The binder covered a surface of the ribonuclease P protein component from Ignavibacteria made up of several strands and the helices and loops beside them. It was an 87-residue minibinder that presented two helices to this surface. All structures and outcomes described here were computed, and none was measured.

Target: MKRFSFGKNERIKEKKLFEELYTSGKVSISNNKKIKAVHFLIESADVVFPKVAVAVSKKAGNAFWRNRIKRLLREAYRLNKLPVSSFCIEKKKQLFIVFSPFLLNQKDHKTIGLLDIMPGVQEILSAIIRNDEK

Starting binder: MSEALKKIVEDIEVLMHLIKQAKEDLESAIKSAEEAKEKVKKGGGKDLEKALELLDDAEQSAFDFLFGLITTKHMTRDIADAIEEQL

Folding the sequences together gives this model.
Amino acid sequence: MKRFSFGKNERIKEKKLFEELYTSGKVSISNNKKIKAVHFLIESADVVFPKVAVAVSKKAGNAFWRNRIKRLLREAYRLNKLPVSSFCIEKKKQLFIVFSPFLLNQKDHKTIGLLDIMPGVQEILSAIIRNDEK
Amino acid sequence: MSEALKKIVEDIEVLMHLIKQAKEDLESAIKSAEEAKEKVKKGGGKDLEKALELLDDAEQSAFDFLFGLITTKHMTRDIADAIEEQL
Repeated sequence: MKRFSFGKNERIKEKKLFEELYTSGKVSISNNKKIKAVHFLIESADVVFPKVAVAVSKKAGNAFWRNRIKRLLREAYRLNKLPVSSFCIEKKKQLFIVFSPFLLNQKDHKTIGLLDIMPGVQEILSAIIRNDEK
Repeated sequence: MSEALKKIVEDIEVLMHLIKQAKEDLESAIKSAEEAKEKVKKGGGKDLEKALELLDDAEQSAFDFLFGLITTKHMTRDIADAIEEQL
């Protein structure tokens, strides 16, 4: 049922997430076209770290492949989260971001590793910081 | 063609792909719901358990479709803004 990993009792928060994604979401696609994301920022005094979800379409591959992509996306974020987390705390902005494969699927990428995922995640996180500083 | 117009054409190609992915997610949701209906008609305990799995699949695919539409909406607006900058 839930596509976003924000907690099982957060139905009202999930509704507000959809509303913000619809109204304020910003789309990023990595230069290598492997990773896409939709994010938004909300002003908040209680920011600690970004809220991150992953979404992988059932059409991208079988359950094993899709679960591997989800794990790799979370790992790539975790390894690269410090600059964006510091940015969020300094600017008092809560980041919400959903990462997805874009032109990455099992048919064309049977074997996939962190090196296929992490450059796109790094690029997108850096761009979020850069674009808000203008 | 200018570099700006080349980028806009590329972004329209990306938009077309996003729309195609959303269409496929919608079709998957319909298919899962149709299969769930057929299992419910059979009415056995195993059939009803399978119907629940298929409805979960349909809900997941419907969510993928919704997310694809959100992404498409924003990409379309961004492309339109880029075109407006060329006028």

Each round applied one or more swaps to the incumbent, the best design up to that point.

Round 1 combined Q21E in the binder's first helix with Q60K, F63S and F67S in its second. The starting design could not be placed reliably on the target, so the old residues had no assignable contacts. The variant was flagged as probably looser than the incumbent in the prediction. Losing aromatic surface may have mattered, but no single swap could be blamed.

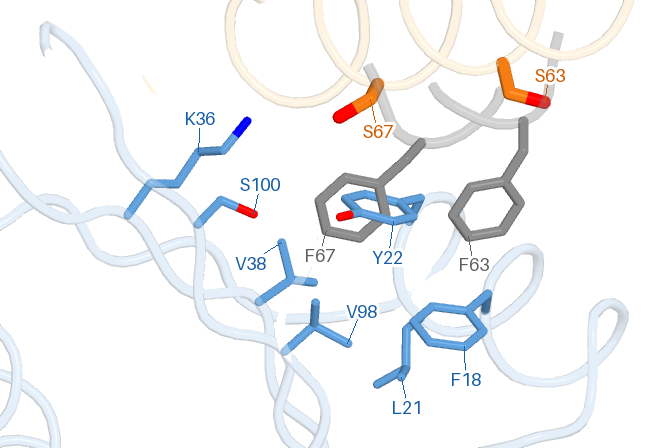
F67S and F63S near target Phe18, Val38 and Val98, with old side chains in gray, new ones in orange and target residues in blue. Dashes in these pictures mark polar contacts in a single prediction; the discussion ignores those that don't recur across predictions.

Round 2 tried F63W, enlarging a second-helix ring whose partners were unknown. The swap seemed to hurt predicted binding. The tryptophan had no dependable placement either, which left the result unexplained.

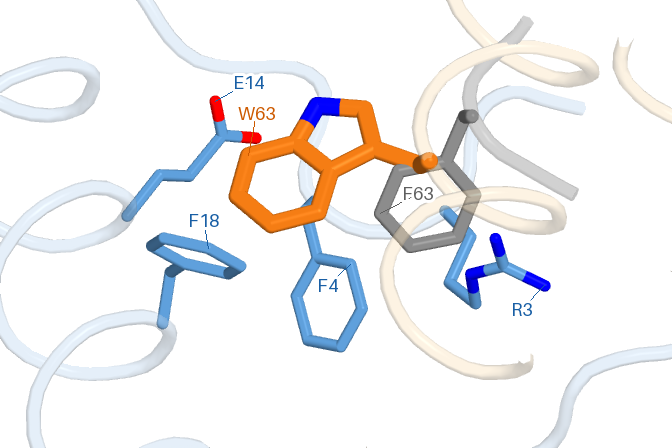
F63W beside target Arg3, Phe4, Glu14 and Phe18.

Round 3 put D25L and S28W in the first helix and Q60Y and F67M in the second, all at positions without defined contacts. The result was modelled as likely a poorer binder than the incumbent. This more hydrophobic face still had no settled position on the target.

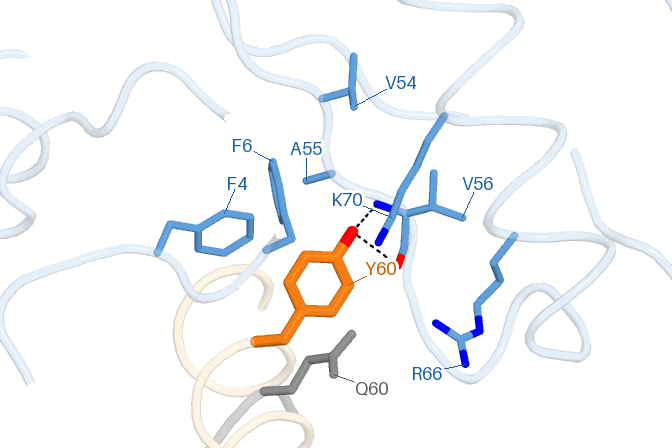
Q60Y among target Phe4, Phe6, Ala55 and Arg66.

Round 4 joined S28D in the first helix to D57Y, Q60V and H74F in the second, again replacing residues with unknown partners. The computed effect on binding was a reduction. The complex remained uncertain, and the swaps could not be judged separately.

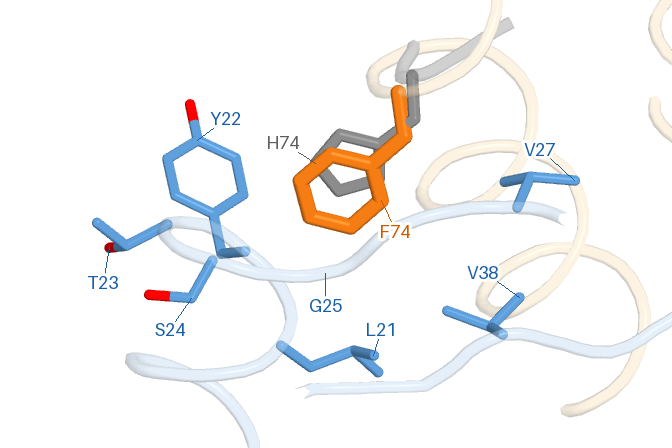
H74F near target Leu21, Tyr22, Gly25 and Val27.

Round 5 made Q21W, exchanging a first-helix amide of undetermined contacts for a bulky indole. With it in place, predicted binding fell. No trustworthy structure showed why, and the starting design remained the incumbent.

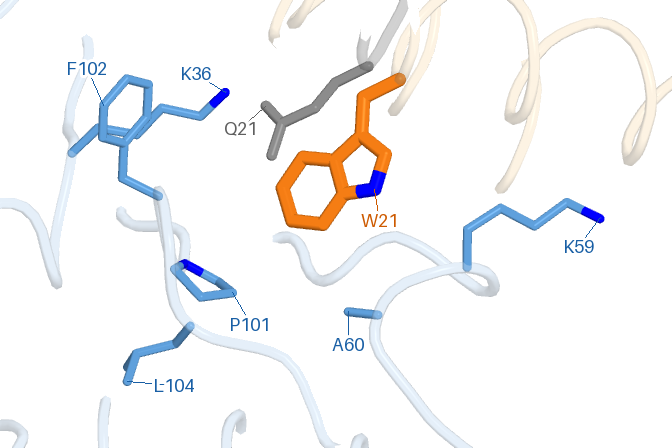
Q21W near target Lys36, Lys59 and Phe102.

Round 6 made V14D, exchanging a first-helix valine of undetermined contacts for a short acid. It was flagged as probably tighter in the prediction and became the incumbent. The binder now had a defined position, with its Asp14 lying against target Ile29, Lys33 and Phe102 and forming a salt bridge to the lysine. That charge pairing, which valine cannot offer, plausibly helped fix the helix in place.

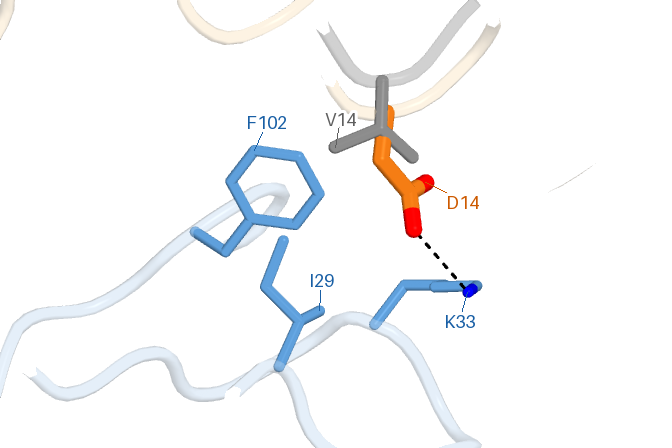
V14D with target Ile29, Lys33 and Phe102.

Round 7 tested Q21F. The binder's Gln21 had rested on target Phe102 and hydrogen-bonded to its backbone. The swap seemed not to matter for predicted binding and was not kept. The new ring touched target Phe102 and Leu103, so added nonpolar contact may have offset the lost hydrogen bond in this design.

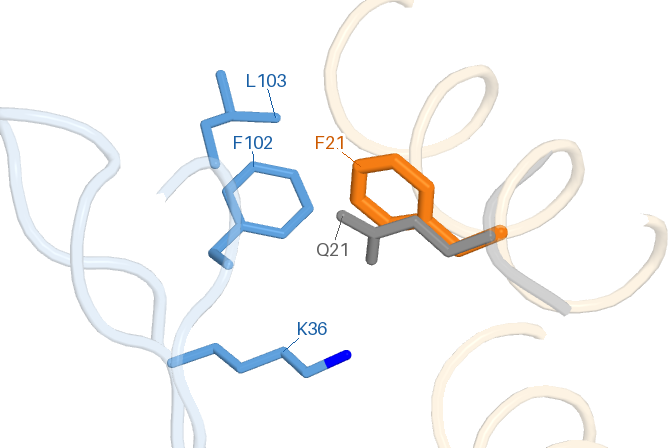
Q21F with target Lys36, Phe102 and Leu103.

Round 8 tested H74N in the second helix. The histidine had touched target Gly25 and hydrogen-bonded to the backbone of Leu21, Tyr22 and Gly25. The variant was modelled as likely a better binder and was carried forward. The asparagine kept the bonds to target Leu21 and Gly25, while the binder's neighbouring Met75 gained contact with target Val27. A compact amide perhaps fitted this stretch of backbone more comfortably than a ring did.

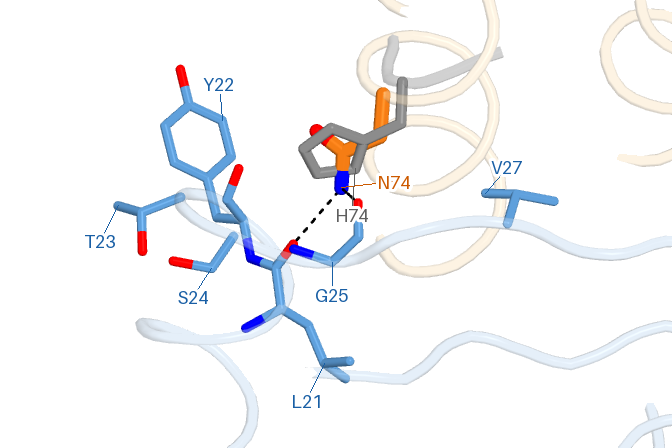
H74N alongside target Leu21 through Gly25, and Val27.

Round 9 applied F67G to a second-helix ring that had sat against target Phe4, Val38 and Val98. The computed effect on binding, judged against the incumbent, was a large reduction. Glycine held no lasting contact with the target. It probably left a hydrophobic patch uncovered, and its flexibility may also have weakened the helix.

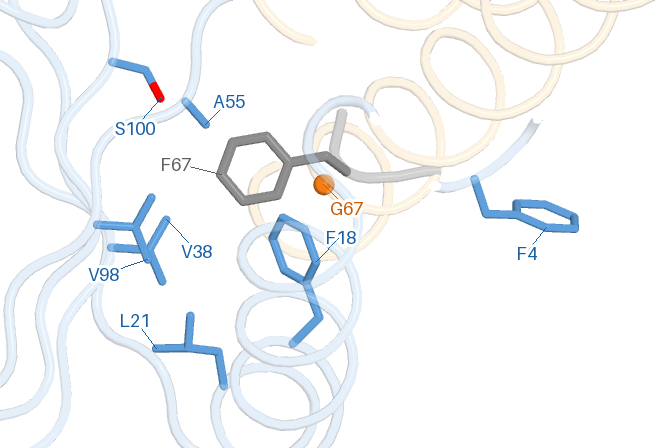
F67G facing target Phe4, Phe18, Val38 and Val98.

Round 10 introduced E24Y in the first helix, where the glutamate had leaned on target Lys59. With the swap in place, predicted binding fell sharply. Tyrosine still touched that lysine, but binder Asp64 lost its hydrogen bond to the backbone of target Lys58, while binder Arg77 gained one to the backbone of target Thr23. Removing an acid beside these lysines may have cost electrostatic attraction and shifted the binder.

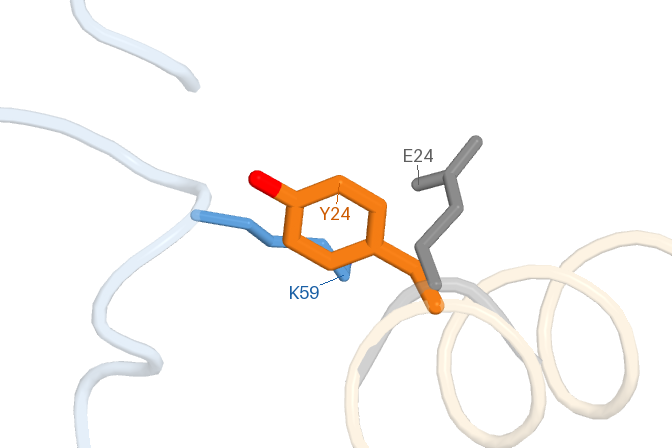
E24Y next to target Lys59.

Round 11 shortened a second-helix side chain with L66V. The leucine had contacted target Phe18. The prediction flagged the variant as probably indistinguishable from the incumbent, which was retained. Valine only grazed that ring, and binder Glu10 lost its packing against target Lys33, suggesting that neither contact contributed much.

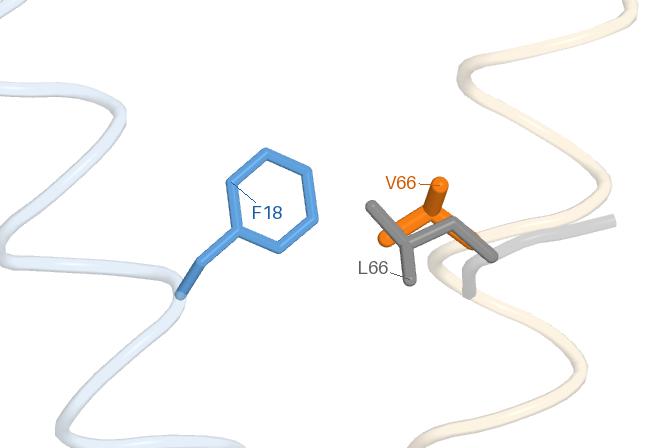
L66V next to target Phe18.

Round 12 tried D14M, replacing the binder aspartate that had touched target Ile29 and Phe102 and paired with Lys33. The swap seemed to hurt predicted binding badly. Methionine reached the same neighbours without the salt bridge, and binder Leu66 came away from target Phe18. Together with the earlier valine, this suggested that the position needed a polar partner for the lysine more than it needed nonpolar bulk.

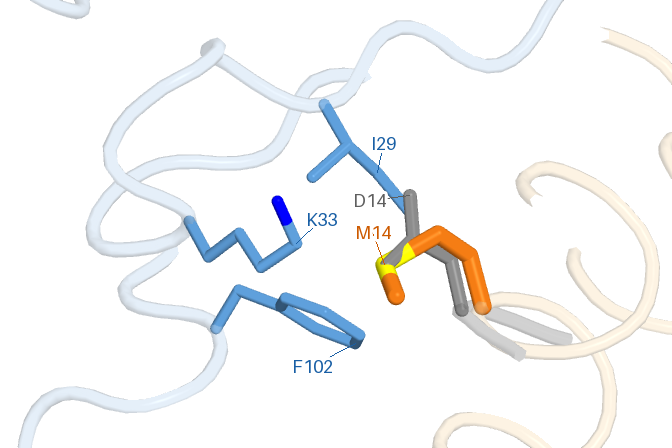
D14M with target Ile29, Lys33 and Phe102.

Round 13 tried M75F in the second helix, where methionine had lain across target Val27 and Ile29. The variant was modelled as likely a better binder and became the incumbent. Phenylalanine kept those partners, and its rigid ring may have covered the branched strand residues more snugly. Farther away, binder Asp56 reached target Met1, and binder Gln60 touched and hydrogen-bonded to target Arg3.

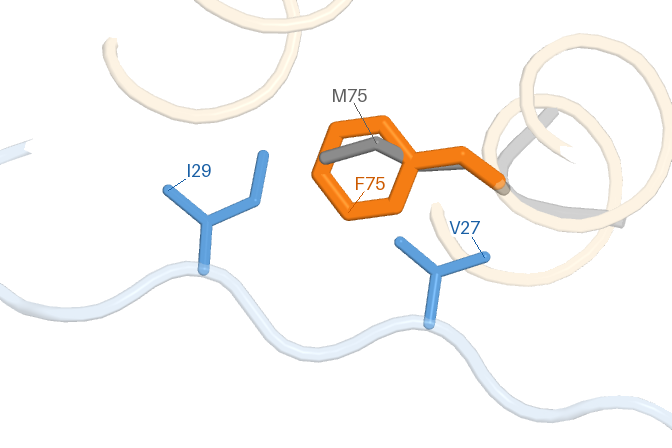
M75F over target Val27 and Ile29.

Round 14 placed I70K in the second helix, where isoleucine had nestled among target Phe18, Leu21 and Tyr22. The computed effect on binding was a large reduction. Of those partners, lysine kept only Tyr22. Other contacts rearranged: binder Gln60, for example, lost its hold on target Arg3 and Lys58, while binder Gln21 gained a hydrogen bond to target Lys36. A charge was probably costly to accommodate in this hydrophobic cluster.

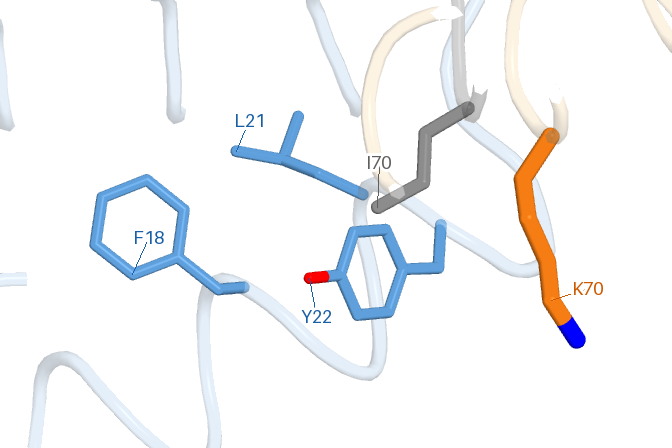
I70K facing target Phe18, Leu21 and Tyr22.

Round 15 combined D14N, H17Y and S28M in the first helix with D78Q in the second. Binder Asp14 had paired with target Lys33, and binder His17 had touched target Phe102 and Leu103. The serine had only brushed target Lys59, as the second-helix aspartate had target Lys26 and Val27. With these swaps in place, predicted binding rose, and all were kept.

The asparagine hydrogen-bonded to target Lys33, and the tyrosine retained the histidine's partners. The methionine lay along target Lys58 and Lys59, while the glutamine touched target Val27 and bonded to its backbone. The longer side chains may have outweighed losses elsewhere, including binder Gln60's contact with target Arg3, although no swap could be credited alone.

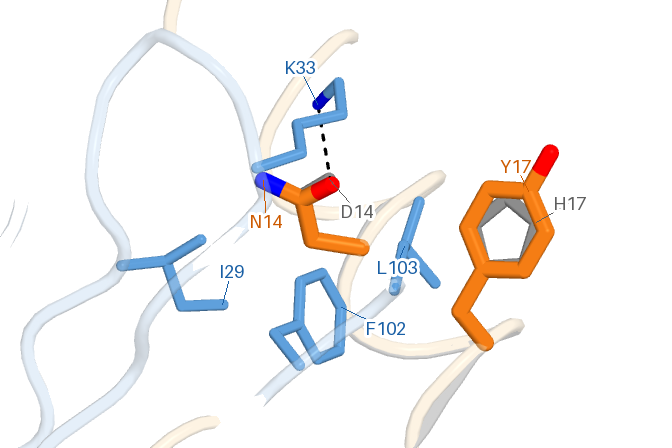
D14N and H17Y with target Ile29, Lys33, Phe102 and Leu103.

Round 16 tested F67S by itself, replacing the binder ring that now covered target Val38 and Val98. It was flagged as probably looser in the prediction and was dropped. Serine made no persistent contact, binder Phe63 parted from target Phe4, and binder Thr71 parted from target Val38. Like glycine, serine was probably too small to reach this hydrophobic patch.

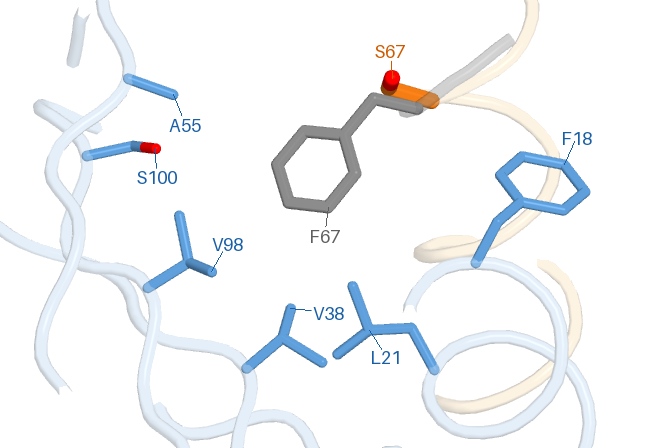
F67S facing target Phe18, Leu21, Val38 and Val98.

The best design overall came from round 15 and differed from the start by V14N, H17Y, S28M, H74N, M75F and D78Q. It was predicted to bind far better than the start, through a confidently modelled interface.

Final binder: MSEALKKIVEDIENLMYLIKQAKEDLEMAIKSAEEAKEKVKKGGGKDLEKALELLDDAEQSAFDFLFGLITTKNFTRQIADAIEEQL

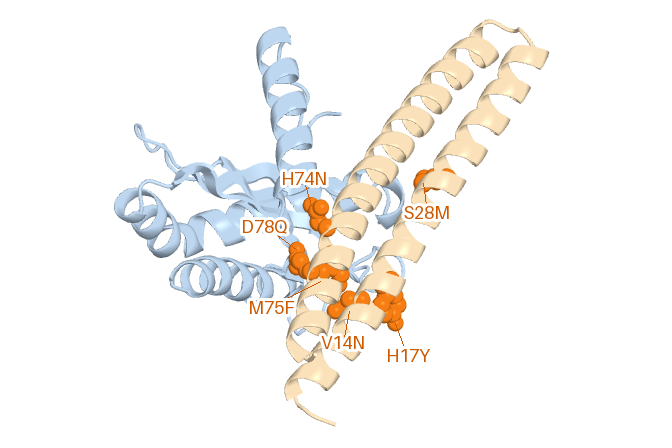
The final complex, with the target in pale blue, the binder in pale orange and side chains that differ from the start as orange spheres.

On the binder's second helix, the predictions favored substantial hydrophobic side chains: Phe67 over target Val38 and Val98, Ile70 against target Phe18 and Tyr22, and Phe75 across target Val27 and Ile29. Beside them, a compact amide at binder position 74 suited the target's backbone. On the first helix, they favored a short polar residue at position 14, Asp or Asn, to engage target Lys33. The binder's Tyr17, Met28 and Gln78 were supported only as a group with Asn14, while Q21F and L66V were tolerated without gain. The predictions disfavored a very small residue at binder position 67, lysine at 70, a nonpolar residue at 14, and tyrosine in place of the acid at 24 beside target Lys59.